The binder covers a surface built from helices, β-strands and their connecting loops on a winged helix-turn-helix transcriptional regulator from a Candidatus Saccharibacteria bacterium. It is an antibody Fv, with its heavy chain (HC) and light chain (LC) each numbered sequentially. All structures and effects on binding are computed estimates, untested by experiment.

Target sequence: MIKTNNVEILKALADETRLRLLSKIVDSKRPTLTCEIIDSCASFLELSQPTISHHINKLVLAGILNEHKQSKQKAYTLNFMLLESIGIDIAKLSNQ

Starting design: VH: EVQLVESGGGLVQPGGSLRLSCAASGFTLSNYYTHWVRQAPGKGLEWVGLIKPRLGVIIYDPKFQDRATISADNSKNTAYLQMNSLRAEDTAVYYCARQEQLLIDYWGQGTLVTVSS VL: DIQMTQSPSSLSASVGDRVTITCRASRDIRKFLNWYQQKPGKAPKVLIYYADLLEEGVPSRFSGSGSGTDYTLTISSLQPEDFATYYCLQNYRAPLTFGQGTKVEIK

The two are predicted to dock like this:
């Protein structure tokens, strides 16, 4: 149970695109709207919006991102409590 | 309608044990963090721990970890808090509460545990 | 563990007064700070989450602010129904910790 969850978290983090997405979120002081993430990361990563959304969904399913609905948009914050509980400092991991 | 109902409180002697239940309705408990929070009479709120069954996550405040066990039964849509080696200072109202996203929003009405000889 | 120091522990104010309650965290909690209202015999009710976001259905006289270690709940014009005890909660890291509470009494 806990071991399976830790593996899924690590699999979700083991991707360069997802780490770059997380670097954009890591210093957020408010929930980040999907359009803000997609616009910023589509230009930065040269990826399509469906591709960015796919990566966001993987992070949400693993519990790494908290998803919050704001109007017609989705917003995200890092789940520091979950990551700390398994010994992950996401700010260090997502920076080079 | 989202509801949480705690039960299993009562009078217990020092050194005794108790298992509290948190029955959920209107949502699938295993998909959410469920928190246990207690409040001694006339005192503030104190976090005990949490569970999210689908993620396999259980976290305790370290001061309870040696004598508390948090669990869930998904078939009954119910979370549990087992407390052992009870002391007078464990006398409190015990709440369970659901976390949705950033919020611990839905609270039960609480169940009173009294530890007295 | 992250200690939350809430002040004042109690206050008395008149209807219409502006009331300010503060919480200071022992370390940066990155705005993972909720404010709760609790009336006697009742479970807590969330007012503010993520430091400054107002929960749906909560009157606009309630507002939150702050970042880093210092956070504030403001009631812009105190009403009779605002007599309660107020708690901050950090949900940045486990164990989750509450402030000691602020009892607001109406003169």
């Amino acid at each position: 149970m806990i071991k399976t969850n830790n593996v899924e978290i690590l699999k979700a983090l083991a991707d360069e695109t997802r780490l770059r997405l997380l670097s954009k979120i890591v210093d957020s002081k408010r929930p980040t709207l999907t359009c803000e993430i997609i616009d910023s990361c589509a230009s930065f990563l040269e990826l399509s919006q469906p591709t960015i959304s796919h990566h966001i969904n993987k992070l949400v399913l693993a519990g790494i991102l908290n998803e919050h609905k704001q109007s017609k948009q989705k917003a995200y914050t890092l789940n520091f409590m979950l990551l700390e509980s398994i010994g992950i400092d996401i700010a260090k991991l997502s920076n080079q | 309608e989202v509801q949480l109902v705690e039960s299993g409180g009562g009078l217990v002697q020092p050194g005794g044990s108790l298992r509290l239940s948190c029955a959920a309705s209107g949502f699938t408990l295993s998909n959410y963090y469920t928190h246990w929070v207690r409040q001694a009479p006339g005192k503030g709120l104190e976090w005990v721990g949490l569970i999210k069954p689908r993620l396999g996550v259980i976290i305790y405040d370290p001061k309870f970890q040696d004598r508390a066990t948090i669990s869930a039964d998904n078939s009954k849509n119910t979370a549990y808090l087992q407390m052992n080696s009870l002391r007078a200072e464990d006398t409190a109202v015990y709440y369970c509460a659901r976390q949705e996203q950033l919020l611990i929003d839905y609270w039960g009405q609480g169940t009173l545990v009294t530890v007295s000889s | 563990d992250i200690q939350m120091t809430q002040s004042p522990s109690s206050l008395s104010a008149s209807v219409g007064d502006r009331v300010t309650i503060t919480c200071r965290a022992s370390r940066d909690i990155r705005k993972f700070l909720n404010w709760y209202q609790q009336k006697p015999g009742k479970a807590p009710k969330v007012l503010i989450y993520y430091a400054d976001l107002l929960e749906e259905g909560v009157p606009s006289r309630f507002s939150g602010s702050g970042s880093g270690t210092d956070y504030t709940l403001t009631i812009s014009s105190l009403q009779p129904e605002d007599f309660a005890t107020y708690y901050c909660l950090q949900n940045y890291r486990a164990p989750l910790t509450f402030g000691q509470g602020t009892k607001v009494e109406i003169k």

The starting design has no reliably modeled position on the target. Each step is built on, and compared with, the best design so far.

Step 1 changes HC Val57 to Tyr, HC Gln101 to Lys and LC Tyr49 to Ser, and the binder is predicted to underperform the starting design. The changes add a ring to CDR-H2, put a charge in CDR-H3 and remove a framework ring. Placement remains uncertain, so contacts cannot explain the loss.

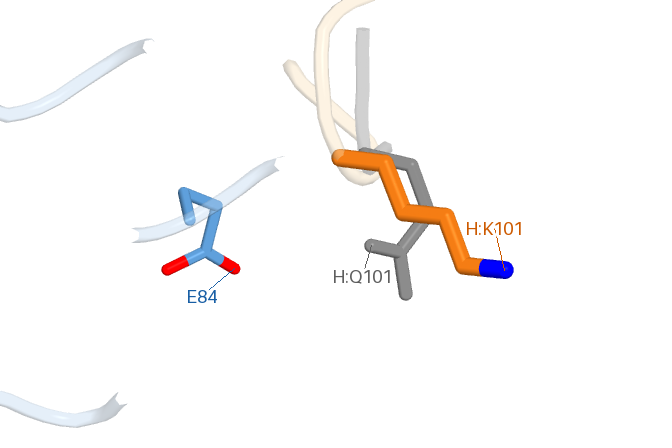
HC Gln101 to Lys near target Glu84, with the old binder overlaid on the new pose; close-ups show the old side chain in gray, the new in orange and target residues in blue. The close-ups each come from a single predicted structure, whose polar contacts are dashed; the text goes by what most predictions agree on, which may be fewer bonds.

In step 2, when HC Leu55 to Ser, LC Phe32 to Gln and LC Ala94 to Tyr are introduced, predicted binding declines. Two hydrophobic side chains become polar and a small one becomes bulky, but no dependable pose emerges to show which matters.

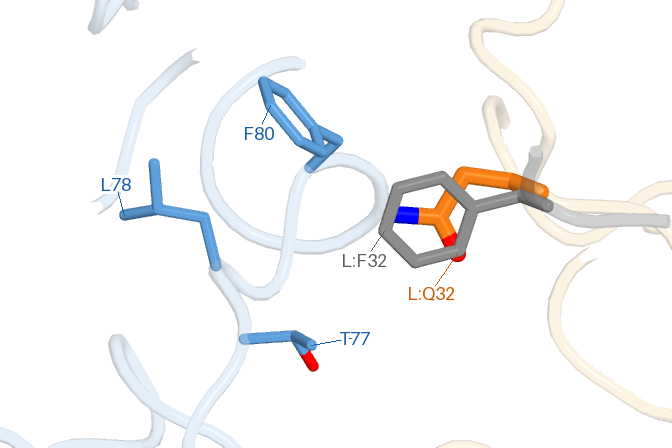
LC Phe32 to Gln, with target Thr77, Leu78 and Phe80.

In step 3, modeled binding with HC Leu55 to Phe, HC Gln101 to Arg and LC Arg93 to Lys worsens. This is another setback involving a positive charge at HC 101, although the accompanying changes and unresolved pose prevent blaming the charge.

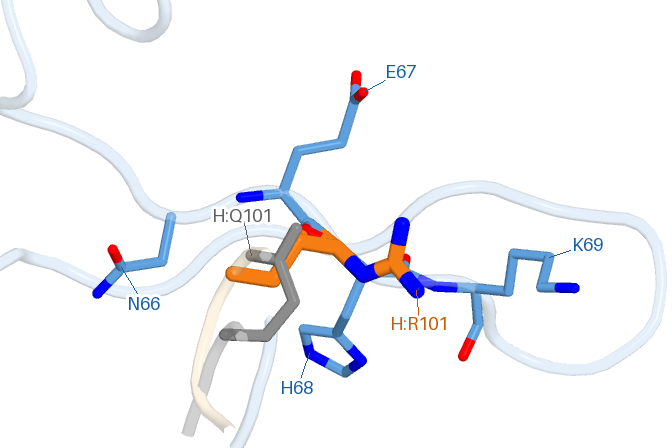
HC Gln101 to Arg, with target Asn66, Glu67, His68 and Lys69.

Were the binder to take on LC Arg30 to Phe, LC Phe32 to Asn and LC Tyr92 to Phe in step 4, the expected result would be a loss of binding. CDR-L1 gives up a charge and CDR-L3 a hydroxyl, with no trustworthy interface to interpret.

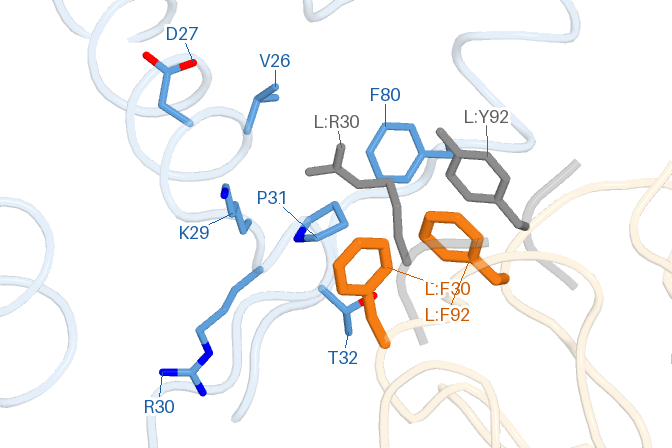
LC Arg30 to Phe and LC Tyr92 to Phe, with target Val26, Asp27, Pro31 and Phe80 among the residues drawn.

With HC Leu50 to Ala and LC Arg30 to Gly in place in step 5, the binder is predicted to trail the starting design. Both changes strip away side-chain bulk, and the pose is still undetermined. The starting design remains the best so far.

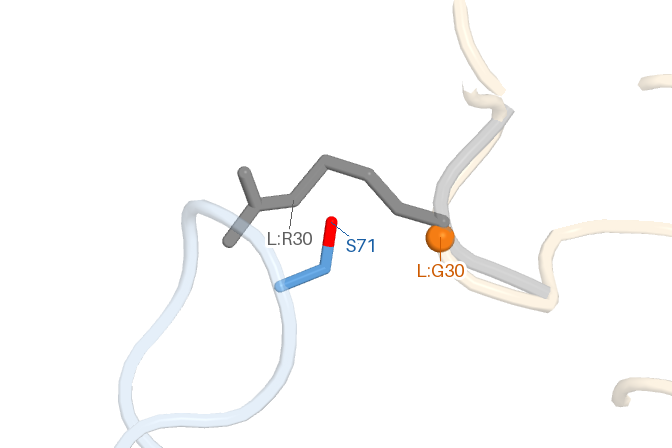
LC Arg30 to Gly near target Ser71, with the old binder overlaid on the new pose.

In step 6, when HC Leu103 to Lys and LC Lys31 to Gly are introduced, predicted binding improves. The binder can now be placed, yet neither new residue contacts the target consistently. The benefit may be indirect, perhaps through the shapes of CDR-H3 and CDR-L1. Both changes are carried forward.

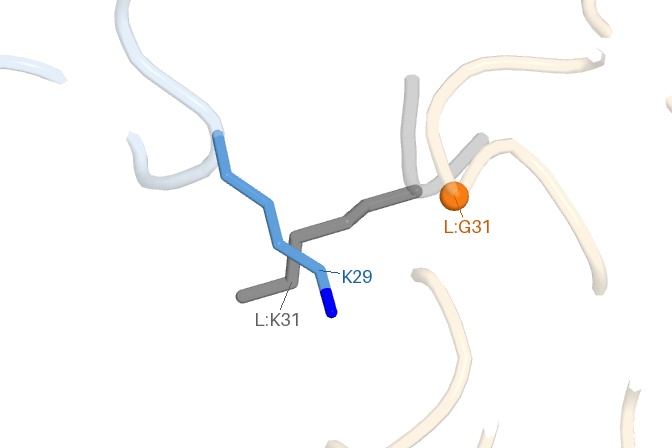
LC Lys31 to Gly, with target Lys29.

In step 7, modeled binding with HC Lys52 to His, LC Phe32 to Asn and LC Leu33 to Val improves greatly. LC Phe32 lay against target Phe80, which the smaller Asn only grazes, and the other two positions have no persistent contact before or after.

The gains appear elsewhere: HC Tyr33 meets target Met81, HC Glu100 hydrogen-bonds to target His68, and LC Tyr92 rests against target Glu84. This suggests better seating of the surrounding loops, though no single change can be credited. All three are kept.

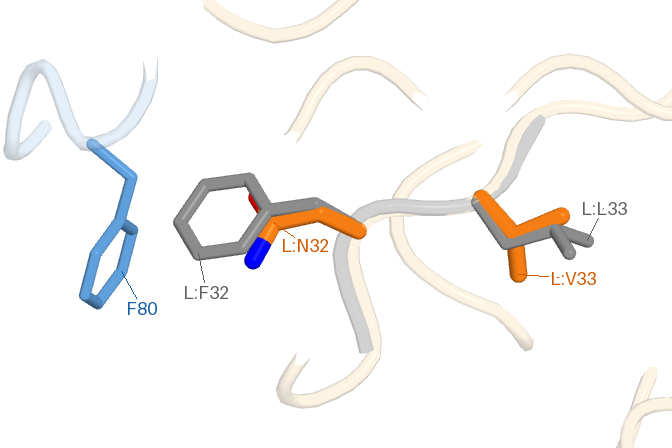
LC Phe32 to Asn and LC Leu33 to Val near target Phe80, with the old binder overlaid on the new pose.

Were the binder to take on HC Glu100 to Asp and LC Glu55 to Asp in step 8, the expected result would be essentially no change in binding. The shorter HC Asp100 loses the hydrogen bond and packing with target His68, while LC 55, in CDR-L2, stays out of contact. A new salt bridge between LC Arg30 and target Asp27 may compensate, or the lost bond may contribute little. The step 7 design stands.

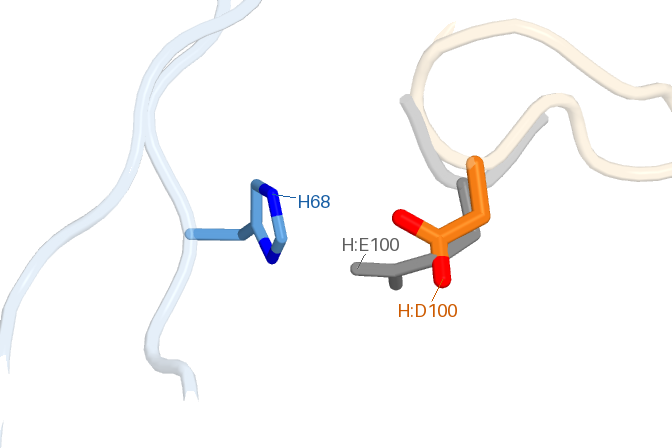
HC Glu100 to Asp, with target His68.

With HC Leu50 to Ala, HC Ile59 to Pro and HC Gln101 to Val in place in step 9, the binder is predicted to fall far below the best design so far. HC Leu50 had packed against target Met81, HC Ile59 against target Ile2, and HC Gln101 against target His68 and Thr77. The variant has no reliable pose, plausibly because shorter side chains weaken several parts of the interface at once. The changes are dropped.

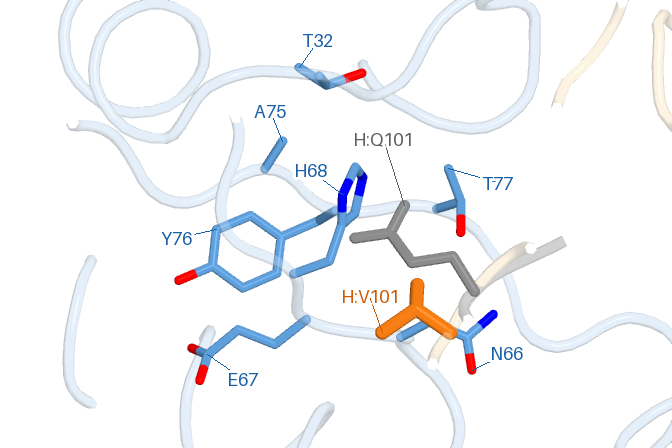
HC Gln101 to Val, with target Asn66, Glu67, His68 and Thr77 among the residues drawn.

In step 10, when LC Asn91 to Pro is introduced alone, predicted binding declines sharply. The CDR-L3 Asn only brushed target Met81, and Pro makes no lasting contact. Farther away, HC Val57 leaves target Leu82 and HC Tyr60 leaves target Met1, although HC Arg54 gains a hydrogen bond to the backbone of target Leu61. Proline restricts the backbone and lacks an amide hydrogen, so it may distort the loop and disturb how the Fv sits. Asn stays.

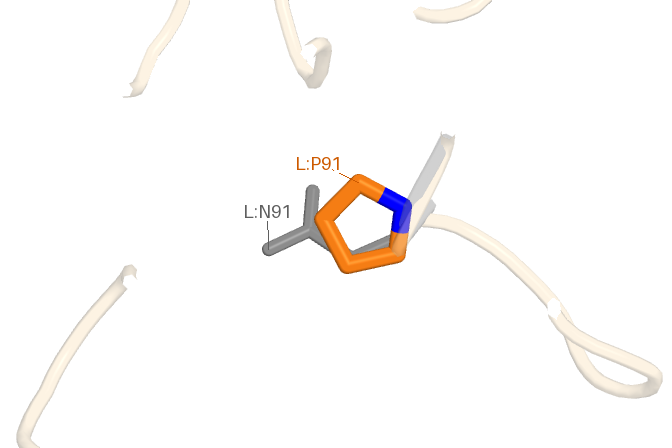
LC Asn91 to Pro, with the old binder overlaid on the new pose and no target residue near enough to draw.

In step 11, modeled binding with HC Tyr33 to Leu and LC Asp52 to Trp worsens markedly. HC Tyr33, in CDR-H1, had hydrogen-bonded to target Asn79 and leaned on target Met81, whereas LC Asp52 had no regular partner. The pose becomes uncertain. Leu cannot supply that hydrogen bond, but the bulky Trp could also be responsible, and neither is retained.

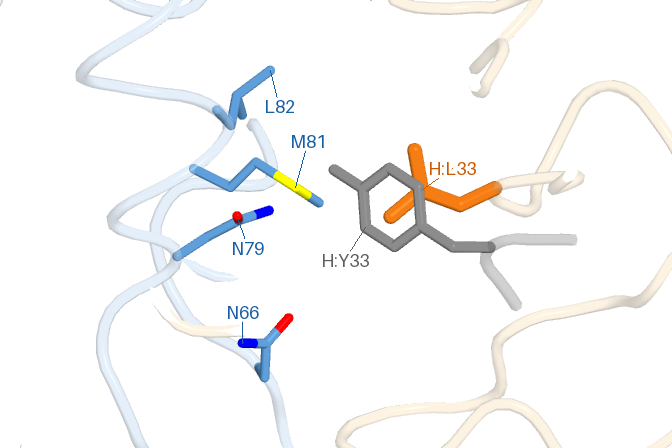
HC Tyr33 to Leu, with target Asn66, Asn79, Met81 and Leu82.

Were the binder to take on HC Lys103 to Leu, LC Gly31 to Lys and LC Asn32 to Phe in step 12, the expected result would be a large loss of binding. These reversions to starting residues actually add local contacts: LC Lys31 hydrogen-bonds to the backbone of target Lys29, and LC Phe32 packs against target Thr77 and Phe80. HC 103 still has no consistent partner.

Elsewhere the heavy chain gains hydrogen bonds to the backbone of target Leu61 and Glu67, but loses packing against target Met81 and Thr4 and a backbone pairing with target Lys3. The contacts do not clearly explain so large a decline, and the step 7 design is retained.

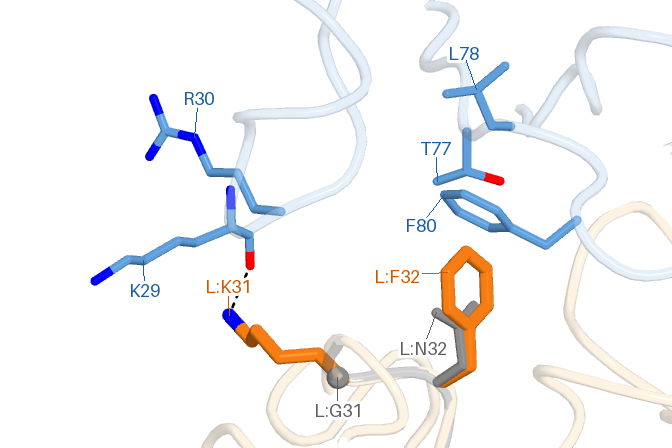
LC Asn32 to Phe and LC Gly31 to Lys, with target Lys29, Arg30, Thr77, Leu78 and Phe80 and the old binder overlaid on the new pose.

With HC Leu55 to Val, LC Tyr50 to Asp and LC Arg93 to Gln in place in step 13, the binder is predicted to lag far behind the best design so far. HC Leu55 had covered target Gly63, LC Tyr50 had lain against target Pro31, and LC Arg93 had formed a salt bridge and hydrogen bond with target Glu84. Losing reach, a ring and a complementary charge together may explain why the pose is no longer defined. The set is discarded.

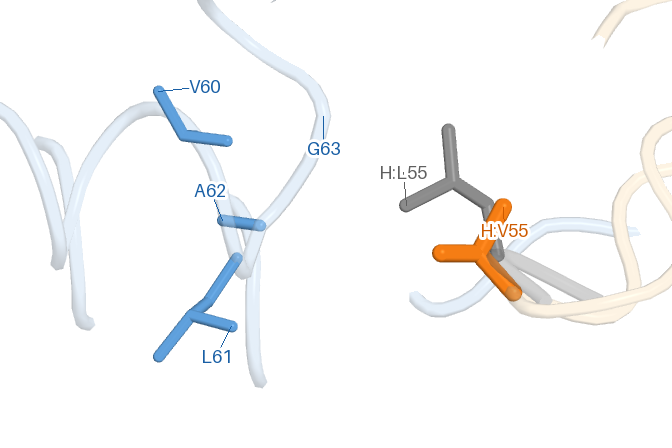
HC Leu55 to Val, with target Val60, Leu61, Ala62 and Gly63 and the variant overlaid on the earlier pose.

In step 14, when HC Arg54 to Asn, LC Gly31 to Phe and LC Asn32 to Tyr are introduced, predicted binding improves. LC Phe31 lies along target Lys29 and Arg30, whose long aliphatic stems can support a ring, where Gly made no stable contact. LC Tyr32 replaces a glancing contact with packing against target Pro31, Thr77 and Phe80 and a hydrogen bond to the backbone of target Leu78. HC 54 trades light contact with target Val60 and Leu61 for a hydrogen bond from its own backbone to target Asn5.

The pose shifts, bringing HC Ile59 onto target Ser85 and letting HC Gln101 bond to the backbone of target Glu67. Some contacts with target Lys3, Thr4 and Met81 are given up. All three changes are carried forward.

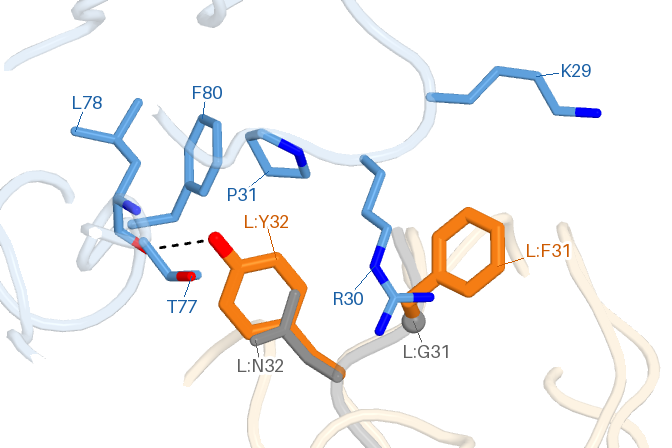
LC Asn32 to Tyr and LC Gly31 to Phe, with target Lys29, Arg30, Pro31, Thr77, Leu78 and Phe80 and the old binder overlaid on the new pose.

In step 15, modeled binding with LC Tyr32 to Phe, LC Leu53 to Pro and LC Ala94 to Val worsens greatly. LC Phe32 keeps only target Phe80 and, lacking a hydroxyl, loses the bond to target Leu78. LC Pro53 gives up faint contacts around target Arg30 and His68, while LC Val94 meets target Met81 as Ala did. LC Phe31 and Tyr50 also lose interactions with target Arg30. Either the missing hydroxyl or a proline-strained CDR-L2 could be responsible, and the step 14 design stands.

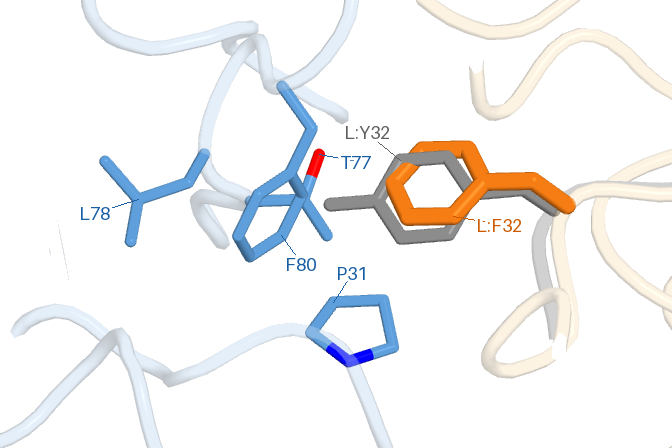
LC Tyr32 to Phe, with target Pro31, Thr77, Leu78 and Phe80.

Were the binder to take on LC Tyr32 to Val alone in step 16, the expected result would be a loss of binding. Val just reaches target Phe80 and forfeits the contacts with target Pro31, Thr77 and Leu78. The pose shifts, restoring the earlier heavy-chain contacts with target Lys3, Thr4 and Met81. This isolated change suggests that LC Tyr32 helps hold the newer pose, so Tyr stays.

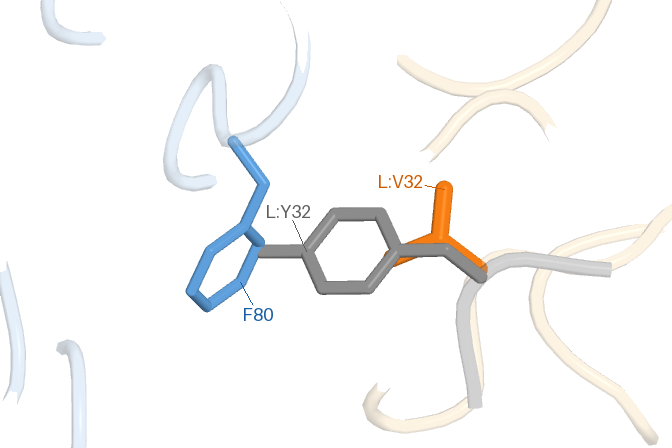
LC Tyr32 to Val near target Phe80, with the old binder overlaid on the new pose.

With HC Asn54 to Arg in place in step 17, the binder is predicted to outbind the best design so far. This CDR-H2 position exchanges its backbone bond to target Asn5 for a hydrogen bond to the backbone of target Leu61, which the long, donor-rich Arg is suited to reach. The reversion is kept, and it implies that the gain in step 14 came from the light-chain pair.

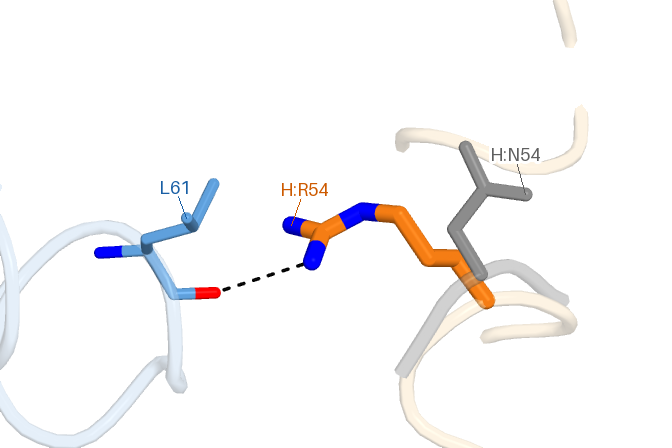
HC Asn54 to Arg, with target Leu61.

The step 17 design is the best overall, with a confidently modeled interface and far better predicted binding than the start. It carries HC His52 and Lys103 and LC Phe31, Tyr32 and Val33.

Final design: VH: EVQLVESGGGLVQPGGSLRLSCAASGFTLSNYYTHWVRQAPGKGLEWVGLIHPRLGVIIYDPKFQDRATISADNSKNTAYLQMNSLRAEDTAVYYCARQEQLKIDYWGQGTLVTVSS VL: DIQMTQSPSSLSASVGDRVTITCRASRDIRFYVNWYQQKPGKAPKVLIYYADLLEEGVPSRFSGSGSGTDYTLTISSLQPEDFATYYCLQNYRAPLTFGQGTKVEIK

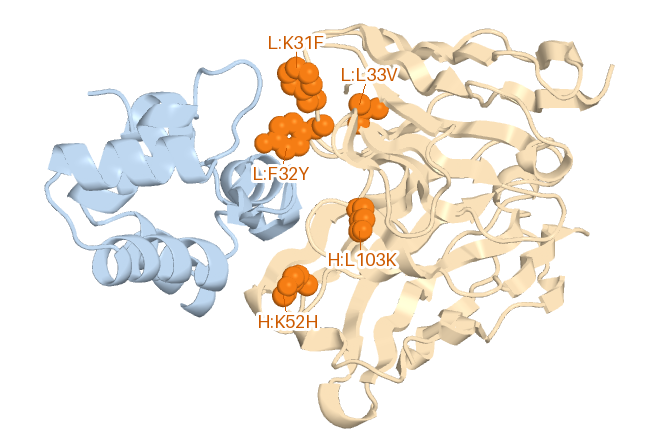
The whole final complex, with the target in pale blue, the binder in pale orange and side chains that differ from the start as orange spheres.

On this target, the predictions favor aromatic light-chain residues around target Arg30, Pro31, Thr77 and Phe80. The best evidence is for Tyr at LC 32, which combines ring packing with a hydrogen bond to target Leu78. LC Phe31, Tyr50 and Tyr92 extend that surface, while LC Arg30 bonds to the backbone of target Val26 and Ser28, and LC Asp52 pairs with target Arg30.

Target Met81 is met by aliphatic side chains at HC 50, HC 59, LC 94 and LC 96, and HC Leu102 covers target Asn66, His68 and Thr77. The models also favor hydrogen-bonding side chains of sufficient reach: Arg at HC 54 for target Leu61 and, without isolated tests, Gln at HC 101 for target Glu67 and Tyr at HC 33 for target Asn79.

The predictions argue against Pro at LC 91 and against shrinking LC Tyr32 to Val. From combined changes only, they also caution against trimming HC Leu50, replacing HC Leu55 or Gln101, and adding proline at HC 59 or LC 53. Extra local contacts are favored only when the modeled interface as a whole benefits.